# Side-chain replacements in a minibinder for a Flexivirga DUF427 protein

Target, a DUF427 domain-containing protein from Flexivirga (possibly a single domain of it): MNTPDGRVTAPNGVISIEPIGRTVRATLGGETVVDTADGIRLLEKDHEPVYYFPLADIPAHFLRPSQTHTVCPRKGQADYFDLVVGDAVISDAVWTYPEHYDDALDLAGYGSIYWDRMDAWYEDGRQITAPSHA

Starting binder, 80 residues: GITTYILESADGDTVTVDVDKDEKTIEVKYYEPKESESYSKPFEDVEDEPTVEIDEDNLTVTLEFNGKVYIIDLKGYKPH

Here is the predicted structure of the unmutated complex.
């Protein structure tokens, strides 16, 4: 999937994505886990916003595949990775949706990171504490 | 035959897990009556003896087979 130019709503009507429009950076143990201008904000009915990033913008050597999966009735099956940065090991810290239901959005190539497991998050170089609502 | 496991929330949302040991398949089905919506996720090539655990307090079903763990959450997971 390419980063959208604006908000795109799934056929199911309850999931939307839009560009964050700013550079997002996350750190753990003195390392940059993600630093990208191509992040998207996922909006889902009855959920807080969640930031997703191109998986290619997370250094692959930090990612270790997990045998954990979840199945969401609206987004489908999520596959998980552990995040391994130096001595830090965070189980199931990164998830992806490689496939999608016909009435959902295609999130392949994007992943998200468990927010509270990072040391810090920055948006355009300014520290933030939560994903923005837009 | 088919072994069927069912989890239902207070709102009437359901997850049904059908394990067919003869065909080596599992099918997970969701039904959201208030939205009149249903969803299905099939799994094929189930080679080992699957386990299905229902947690009525947390509204989850946990499937384990082929060295993988699948968690189905009726509460609507945050975030994922």
């Amino acid at each position: 999937m390419n980063t959208p130019d604006g908000r795109v709503t799934a056929p199911n009507g309850v999931i939307s994505i839009e560009p964050i429009g700013r550079t997002v950076r996350a750190t753990l143990g003195g390392e940059t886990v993600v630093d990208t201008a191509d992040g998207i904000r996922l909006l889902e009915k009855d959920h807080e916003p969640v930031y997703y990033f191109p998986l290619a913008d997370i250094p692959a050597h930090f990612l270790r595949p997990s045998q954990t999966h979840t199945v969401c009735p609206r987004k489908g099956q999520a596959d998980y990775f552990d995040l391994v940065v130096g001595d830090a090991v965070i189980s199931d810290a990164v998830w992806t949706y490689p496939e999608h239901y016909d009435d959902a959005l295609d999130l392949a190539g994007y992943g998200s990171i468990y927010w509270d497991r990072m040391d810090a998050w920055y948006e355009d170089g300014r520290q933030i504490t939560a994903p923005s609502h837009a | 035959g088919i072994t069927t496991y069912i989890l239902e929330s207070a709102d009437g949302d359901t997850v049904t897990v059908d394990v067919d040991k003869d065909e080596k398949t599992i099918e997970v089905k969701y039904y959201e009556p208030k939205e009149s919506e249903s969803y299905s996720k099939p799994f094929e090539d189930v080679e080992d003896e699957p386990t299905v655990e229902i947690d009525e307090d947390n509204l989850t079903v946990t499937l384990e087979f082929n060295g993988k763990v699948y968690i189905i959450d009726l509460k609507g997971y945050k975030p994922h």

The site centres on a target strand running from T68 to C72, with P73, R74, Q77 and Y101 nearby. The binder's strand 7 pairs with it through backbone hydrogen bonds, while strands 3 and 4 contribute side chains and the tail reaches target H47 and W95.

All structures and binding outcomes here come from computation, not experiment. Each mutant is compared with the parent, the best design so far. Replacements always refer to the binder.

## I71->F

What does an aromatic ring do in the middle of strand 7?

Result: The mutant is a poorer predicted binder. I71 hydrogen-bonds through its backbone to target H69 and V71, whereas the mutant cannot be placed reliably. Phenylalanine keeps those backbone groups, so its bulk or weaker strand preference may be responsible.

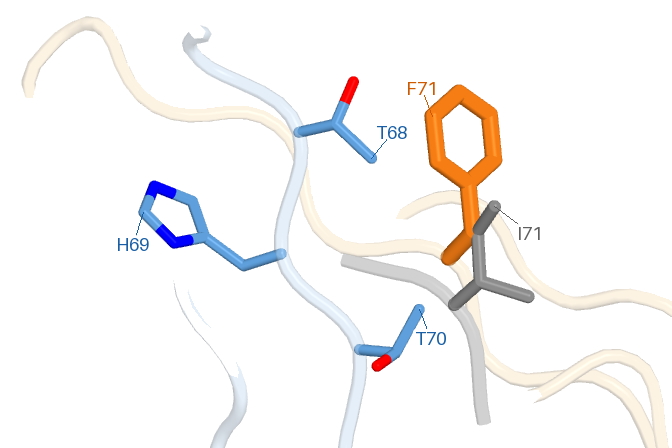
I71->F beside target T68, H69 and T70, with the old side chain gray, the new one orange and target residues blue. Dashes in these pictures mark polar contacts in a single prediction; the text goes by what most predictions agree on, which may be fewer bonds.

## Y30->N and I72->V

How does the binder fare with smaller side chains on strands 3 and 7?

Result: The modelled interaction gets weaker. Y30 lies against target V71 and P73 and hydrogen-bonds to the V71 backbone; I72 also touches V71. The mutant's placement is uncertain. Both replacements remove nonpolar surface, and either could matter.

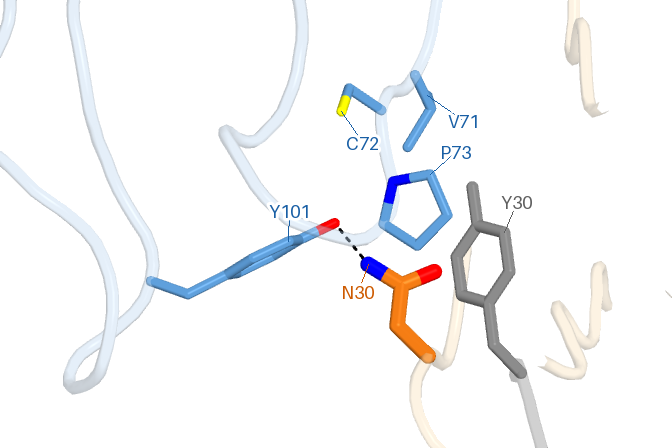
Y30->N near target V71, C72, P73 and Y101.

## K41->R and K78->H

What follows from exchanging lysines on strand 4 and in the tail?

Result: This pair is expected to reduce affinity. K41 contacts target V71 and hydrogen-bonds to Q77, while K78 rests against target H47. No dependable pose emerges, and the two effects cannot be separated.

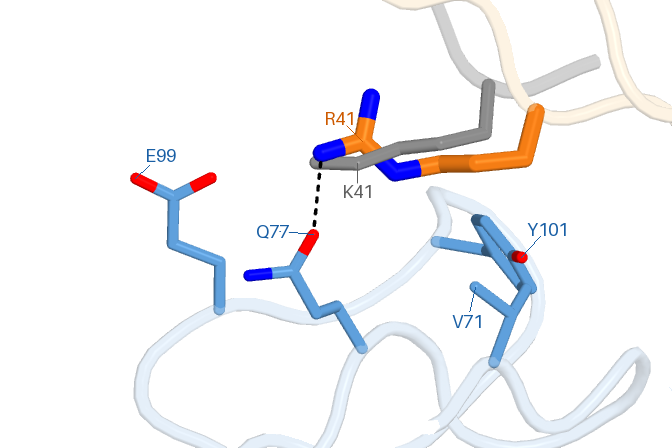
K41->R near target V71, Q77, E99 and Y101.

## Y30->F

What happens when this strand 3 tyrosine loses its hydroxyl?

Result: The mutant is predicted to bind far better and becomes the parent. F30 still covers target V71 and P73, though the hydrogen bond is gone. Perhaps the bond did not repay the cost of burying a hydroxyl on this nonpolar patch. Binder E37 also no longer sits close to the like-charged target D103.

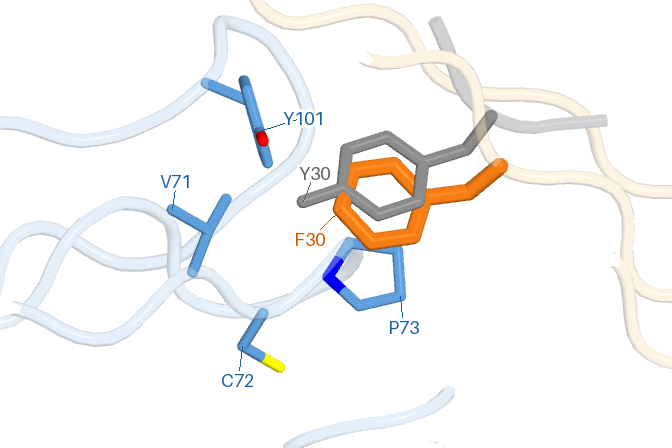
Y30->F near target V71, C72, P73 and Y101.

## F30->Y and E32->V

What if tyrosine returns along with a valine on the same strand?

Result: The modelled interaction gets much weaker. In the parent, F30 covers target V71 and P73, and E32 forms a salt bridge with target R74. The mutant has no trustworthy pose. Given the previous comparison, the hydroxyl probably contributes; valine's share is unknown.

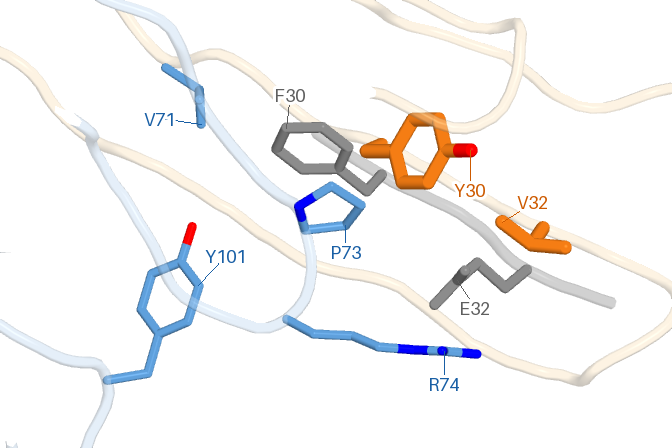
F30->Y and E32->V near target V71, P73, R74 and Y101.

## F30->V

How does a small nonpolar side chain compare with the ring?

Result: The mutant is a far poorer predicted binder, with no reliable placement. Valine is probably too short to cover target V71 and P73 as F30 does, suggesting that nonpolar character alone is insufficient.

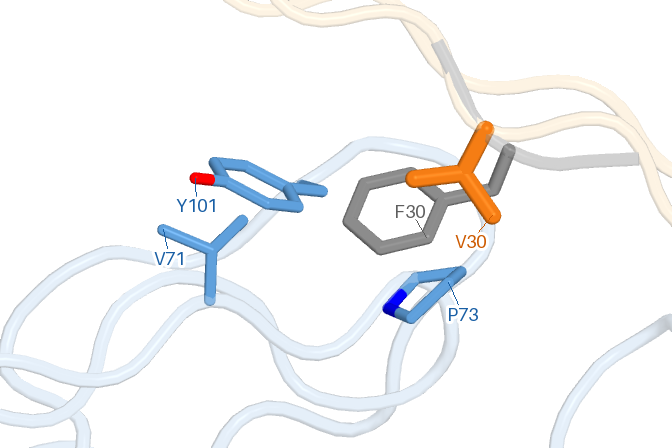
F30->V near target V71, P73 and Y101.

## K78->L

What does leucine do in the tail loop?

Result: This replacement is expected to enhance affinity and is carried forward. K78 has no lasting target contact in the parent, but L78 settles against target T70, plausibly meeting its methyl group. Binder I71 now touches T70 too, and binder D73 adds backbone pairing with target V71. The gain comes despite binder Y77 leaving target C72 and binder E37 again approaching target D103.

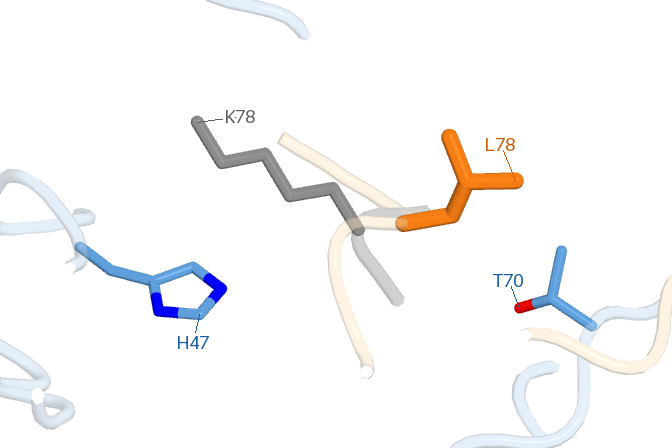
K78->L near target H47 and T70.

## Y70->S

What happens with a small polar residue at this strand 7 position?

Result: The mutant is predicted to bind much worse, and its pose is uncertain. Y70 lies against target H69 and Q77. Serine keeps a hydroxyl but probably lacks the reach and surface to span them.

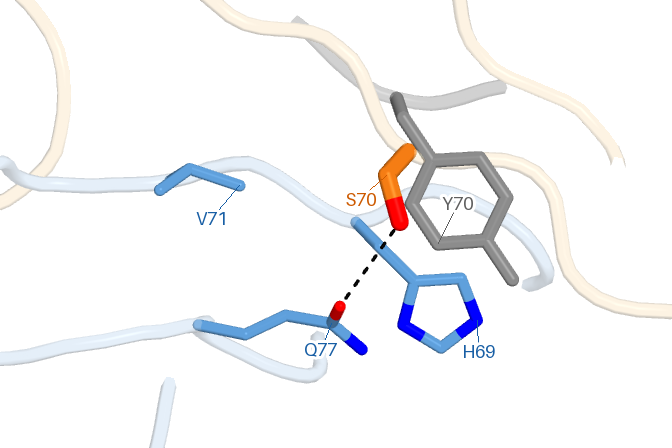
Y70->S near target H69, V71 and Q77.

## E35->K

How does a charge reversal in the loop between strands 3 and 4 play out?

Result: Predicted binding is about the same, so the parent stays. E35's salt bridge with target K45 gives way to a lysine near the positive target R74, while binder E37 moves away from target D103. These effects may offset each other, or simply be weak in water.

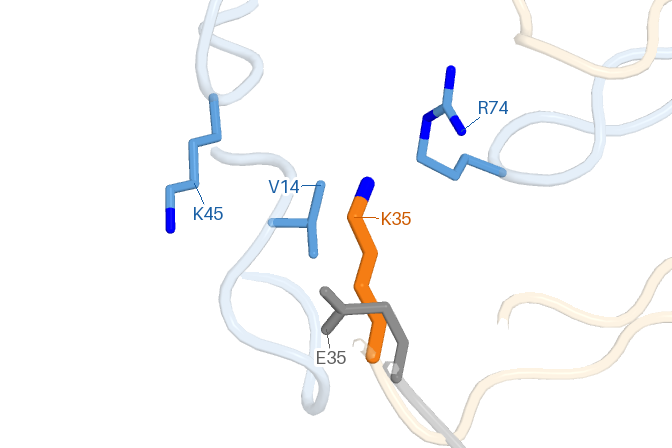
E35->K near target V14, K45 and R74.

## K34->E and F43->Y

What comes of reversing a loop charge and adding a hydroxyl on strand 4?

Result: The modelled interaction gets stronger, and this mutant becomes the parent. F43 only grazes target V71 and Q77, whereas Y43 hydrogen-bonds to Q77. Binder K41 gives up its own bond to Q77 and its contact with V71. Neither K34 nor E34 holds a target contact. The new bond is a plausible explanation, but an overall charge effect is also possible, and neither replacement is tested alone.

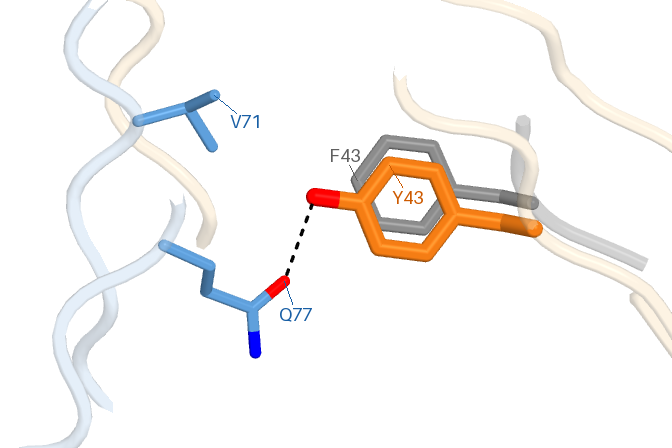
F43->Y near target V71 and Q77.

## K41->R and Y70->I

What happens when these two neighbours of target Q77 change together?

Result: The mutant is a poorer predicted binder. K41 leans on Q77 and forms a salt bridge with target E99; R41 instead hydrogen-bonds to Q77. I70 keeps the contact with target H69 but loses Q77. Either loss could outweigh the new bond.

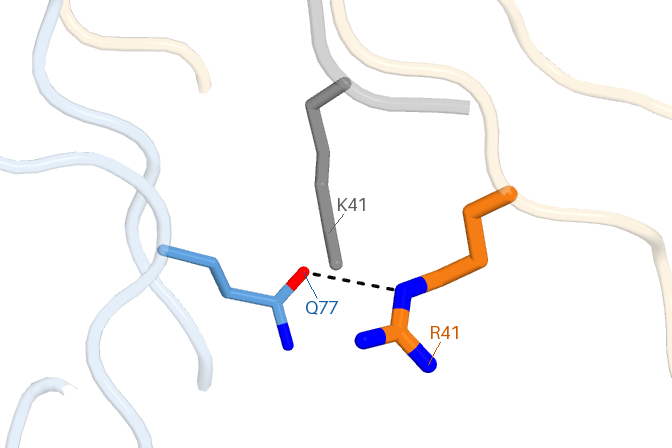
K41->R near target Q77, with the old binder laid onto the new pose.

## E37->R and I71->P

How does the binder respond to arginine on strand 4 and proline on strand 7?

Result: The pair is expected to reduce affinity sharply, and no credible pose is found. E37 sits near the like-charged target D103, while I71 pairs with target H69 and V71 and touches T70. Proline lacks the backbone NH used in strand pairing, making it the likelier cause, though arginine's effect is unresolved.

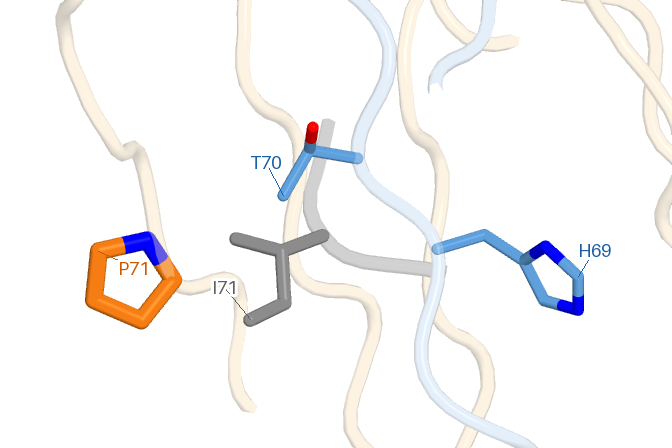
I71->P near target H69 and T70, with the mutant laid onto the parent's pose.

## F30->L and Y39->V

What if aliphatic side chains replace rings on strands 3 and 4?

Result: The modelled interaction gets far weaker. F30 covers target V71, C72 and P73, and Y39 covers target P73, G76 and Y101. The mutant cannot be positioned with confidence. Shrinking both may leave P73 poorly covered, but their separate contributions are unknown.

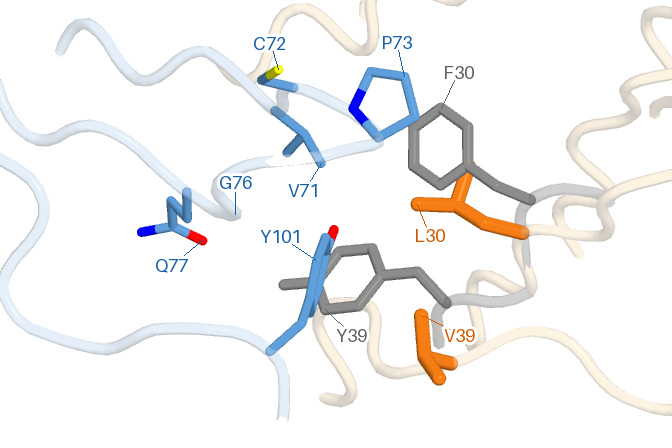
F30->L and Y39->V near target V71, C72, P73, G76, Q77 and Y101.

## G76->L

What does adding a side chain to this tail glycine do?

Result: The mutant is predicted to bind much worse and has no dependable pose. The backbone of binder G76 hydrogen-bonds to target H47 and R74. Leucine may crowd the site or disfavor a backbone bend that glycine allows.

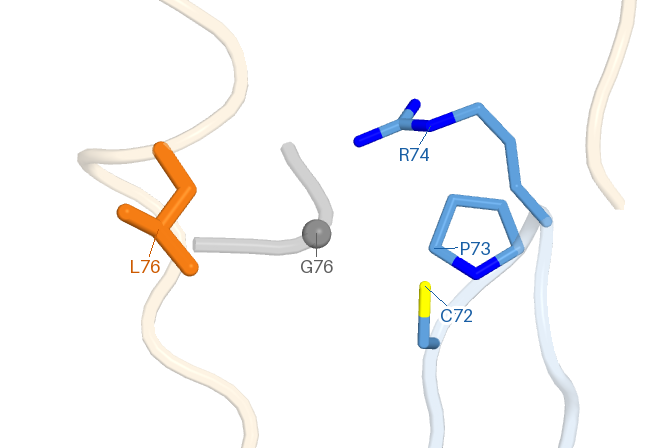
G76->L near target C72, P73 and R74, with the mutant laid onto the parent's pose.

## D73->E

What difference does a longer acidic side chain make on strand 7?

Result: This replacement is expected to reduce affinity. D73 pairs with the backbone of target V71, but E73 holds no lasting contact. Binder Y70, I71 and K75 lose contacts with target Q77, T70 and R74, respectively, while binder Y77 gains target C72, P73 and R74. Aspartate may help set the shape of the strand's end and the following loop.

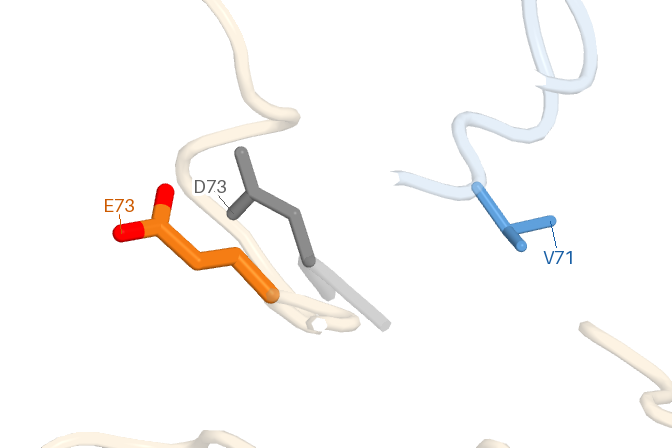
D73->E near target V71.

## Y39->L

How does leucine compare with tyrosine on strand 4?

Result: The modelled interaction is essentially unchanged, and the parent is kept. L39 retains target Y101 but loses target P73 and G76. Those contacts seem dispensable, at least while binder F30 is present.

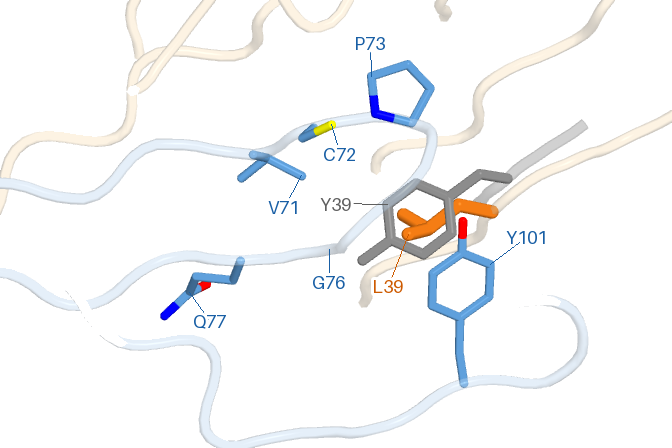
Y39->L near target V71, C72, P73, G76, Q77 and Y101.

## E32->R

What follows from reversing this charge on strand 3?

Result: Expected affinity stays about level, so the parent stands. E32's salt bridge with target R74 becomes a like-charge approach, but R32 also lies against target P73. That packing may compensate, or the bridge may contribute little.

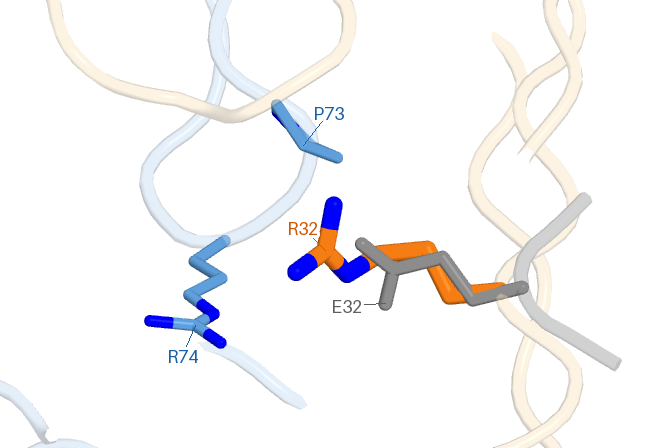
E32->R near target P73 and R74.

## Y70->H

How does a smaller, more polar ring behave here on strand 7?

Result: The mutant is a much poorer predicted binder. Like isoleucine earlier, H70 touches target H69 but not Q77. This suggests that spanning both matters, although the contacts alone do not explain the size of the drop.

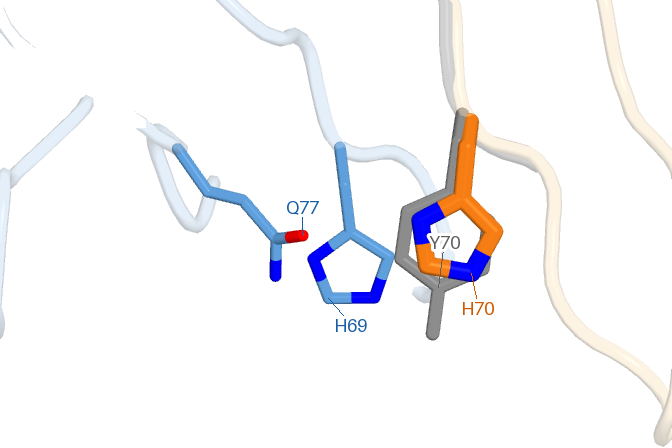
Y70->H near target H69 and Q77.

## V69->H

What does histidine do near the beginning of strand 7?

Result: Predicted binding hardly moves, and the parent is retained. Binder H69 keeps valine's backbone bonds to target Q67 and H69 and adds a contact with target T68. The backbone seems to do the work here.

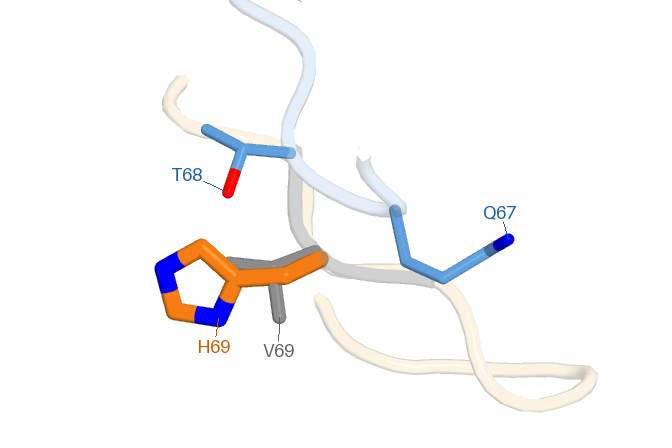
V69->H near target Q67 and T68.

## The final design

The best design overall carries Y30->F, K34->E, F43->Y and K78->L. It is predicted to bind far better than the starting binder, and its interface is modelled with confidence.

Final sequence: GITTYILESADGDTVTVDVDKDEKTIEVKFYEPEESESYSKPYEDVEDEPTVEIDEDNLTVTLEFNGKVYIIDLKGYLPH

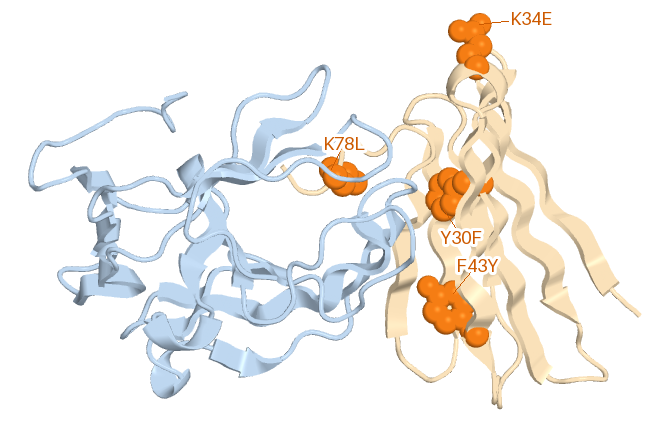
The whole final complex, with the target pale blue, the binder pale orange and side chains that differ from the start as orange spheres.

## What this target wants

The predictions favor a binder strand that pairs with target Q67, H69 and V71 through binder positions 69, 71 and 73. They favor keeping I71 and D73, with glycine at 76 in the following loop.

Around that strand, the preferred binder side chains are phenylalanine at 30 over target V71 and P73, tyrosine at 70 spanning target H69 and Q77, and leucine at 78 against target T70. Y43, which hydrogen-bonds to target Q77, is favored together with E34. K41 is the safer choice, though arginine appears only in double mutants. Binder positions 32 and 35 tolerate charge reversal, 39 accepts leucine and 69 accepts histidine, all without predicted gain.

The predictions argue against a hydroxyl or a small side chain at binder position 30, smaller residues at 70, phenylalanine and probably proline at 71, glutamate at 73, and leucine in place of glycine at 76.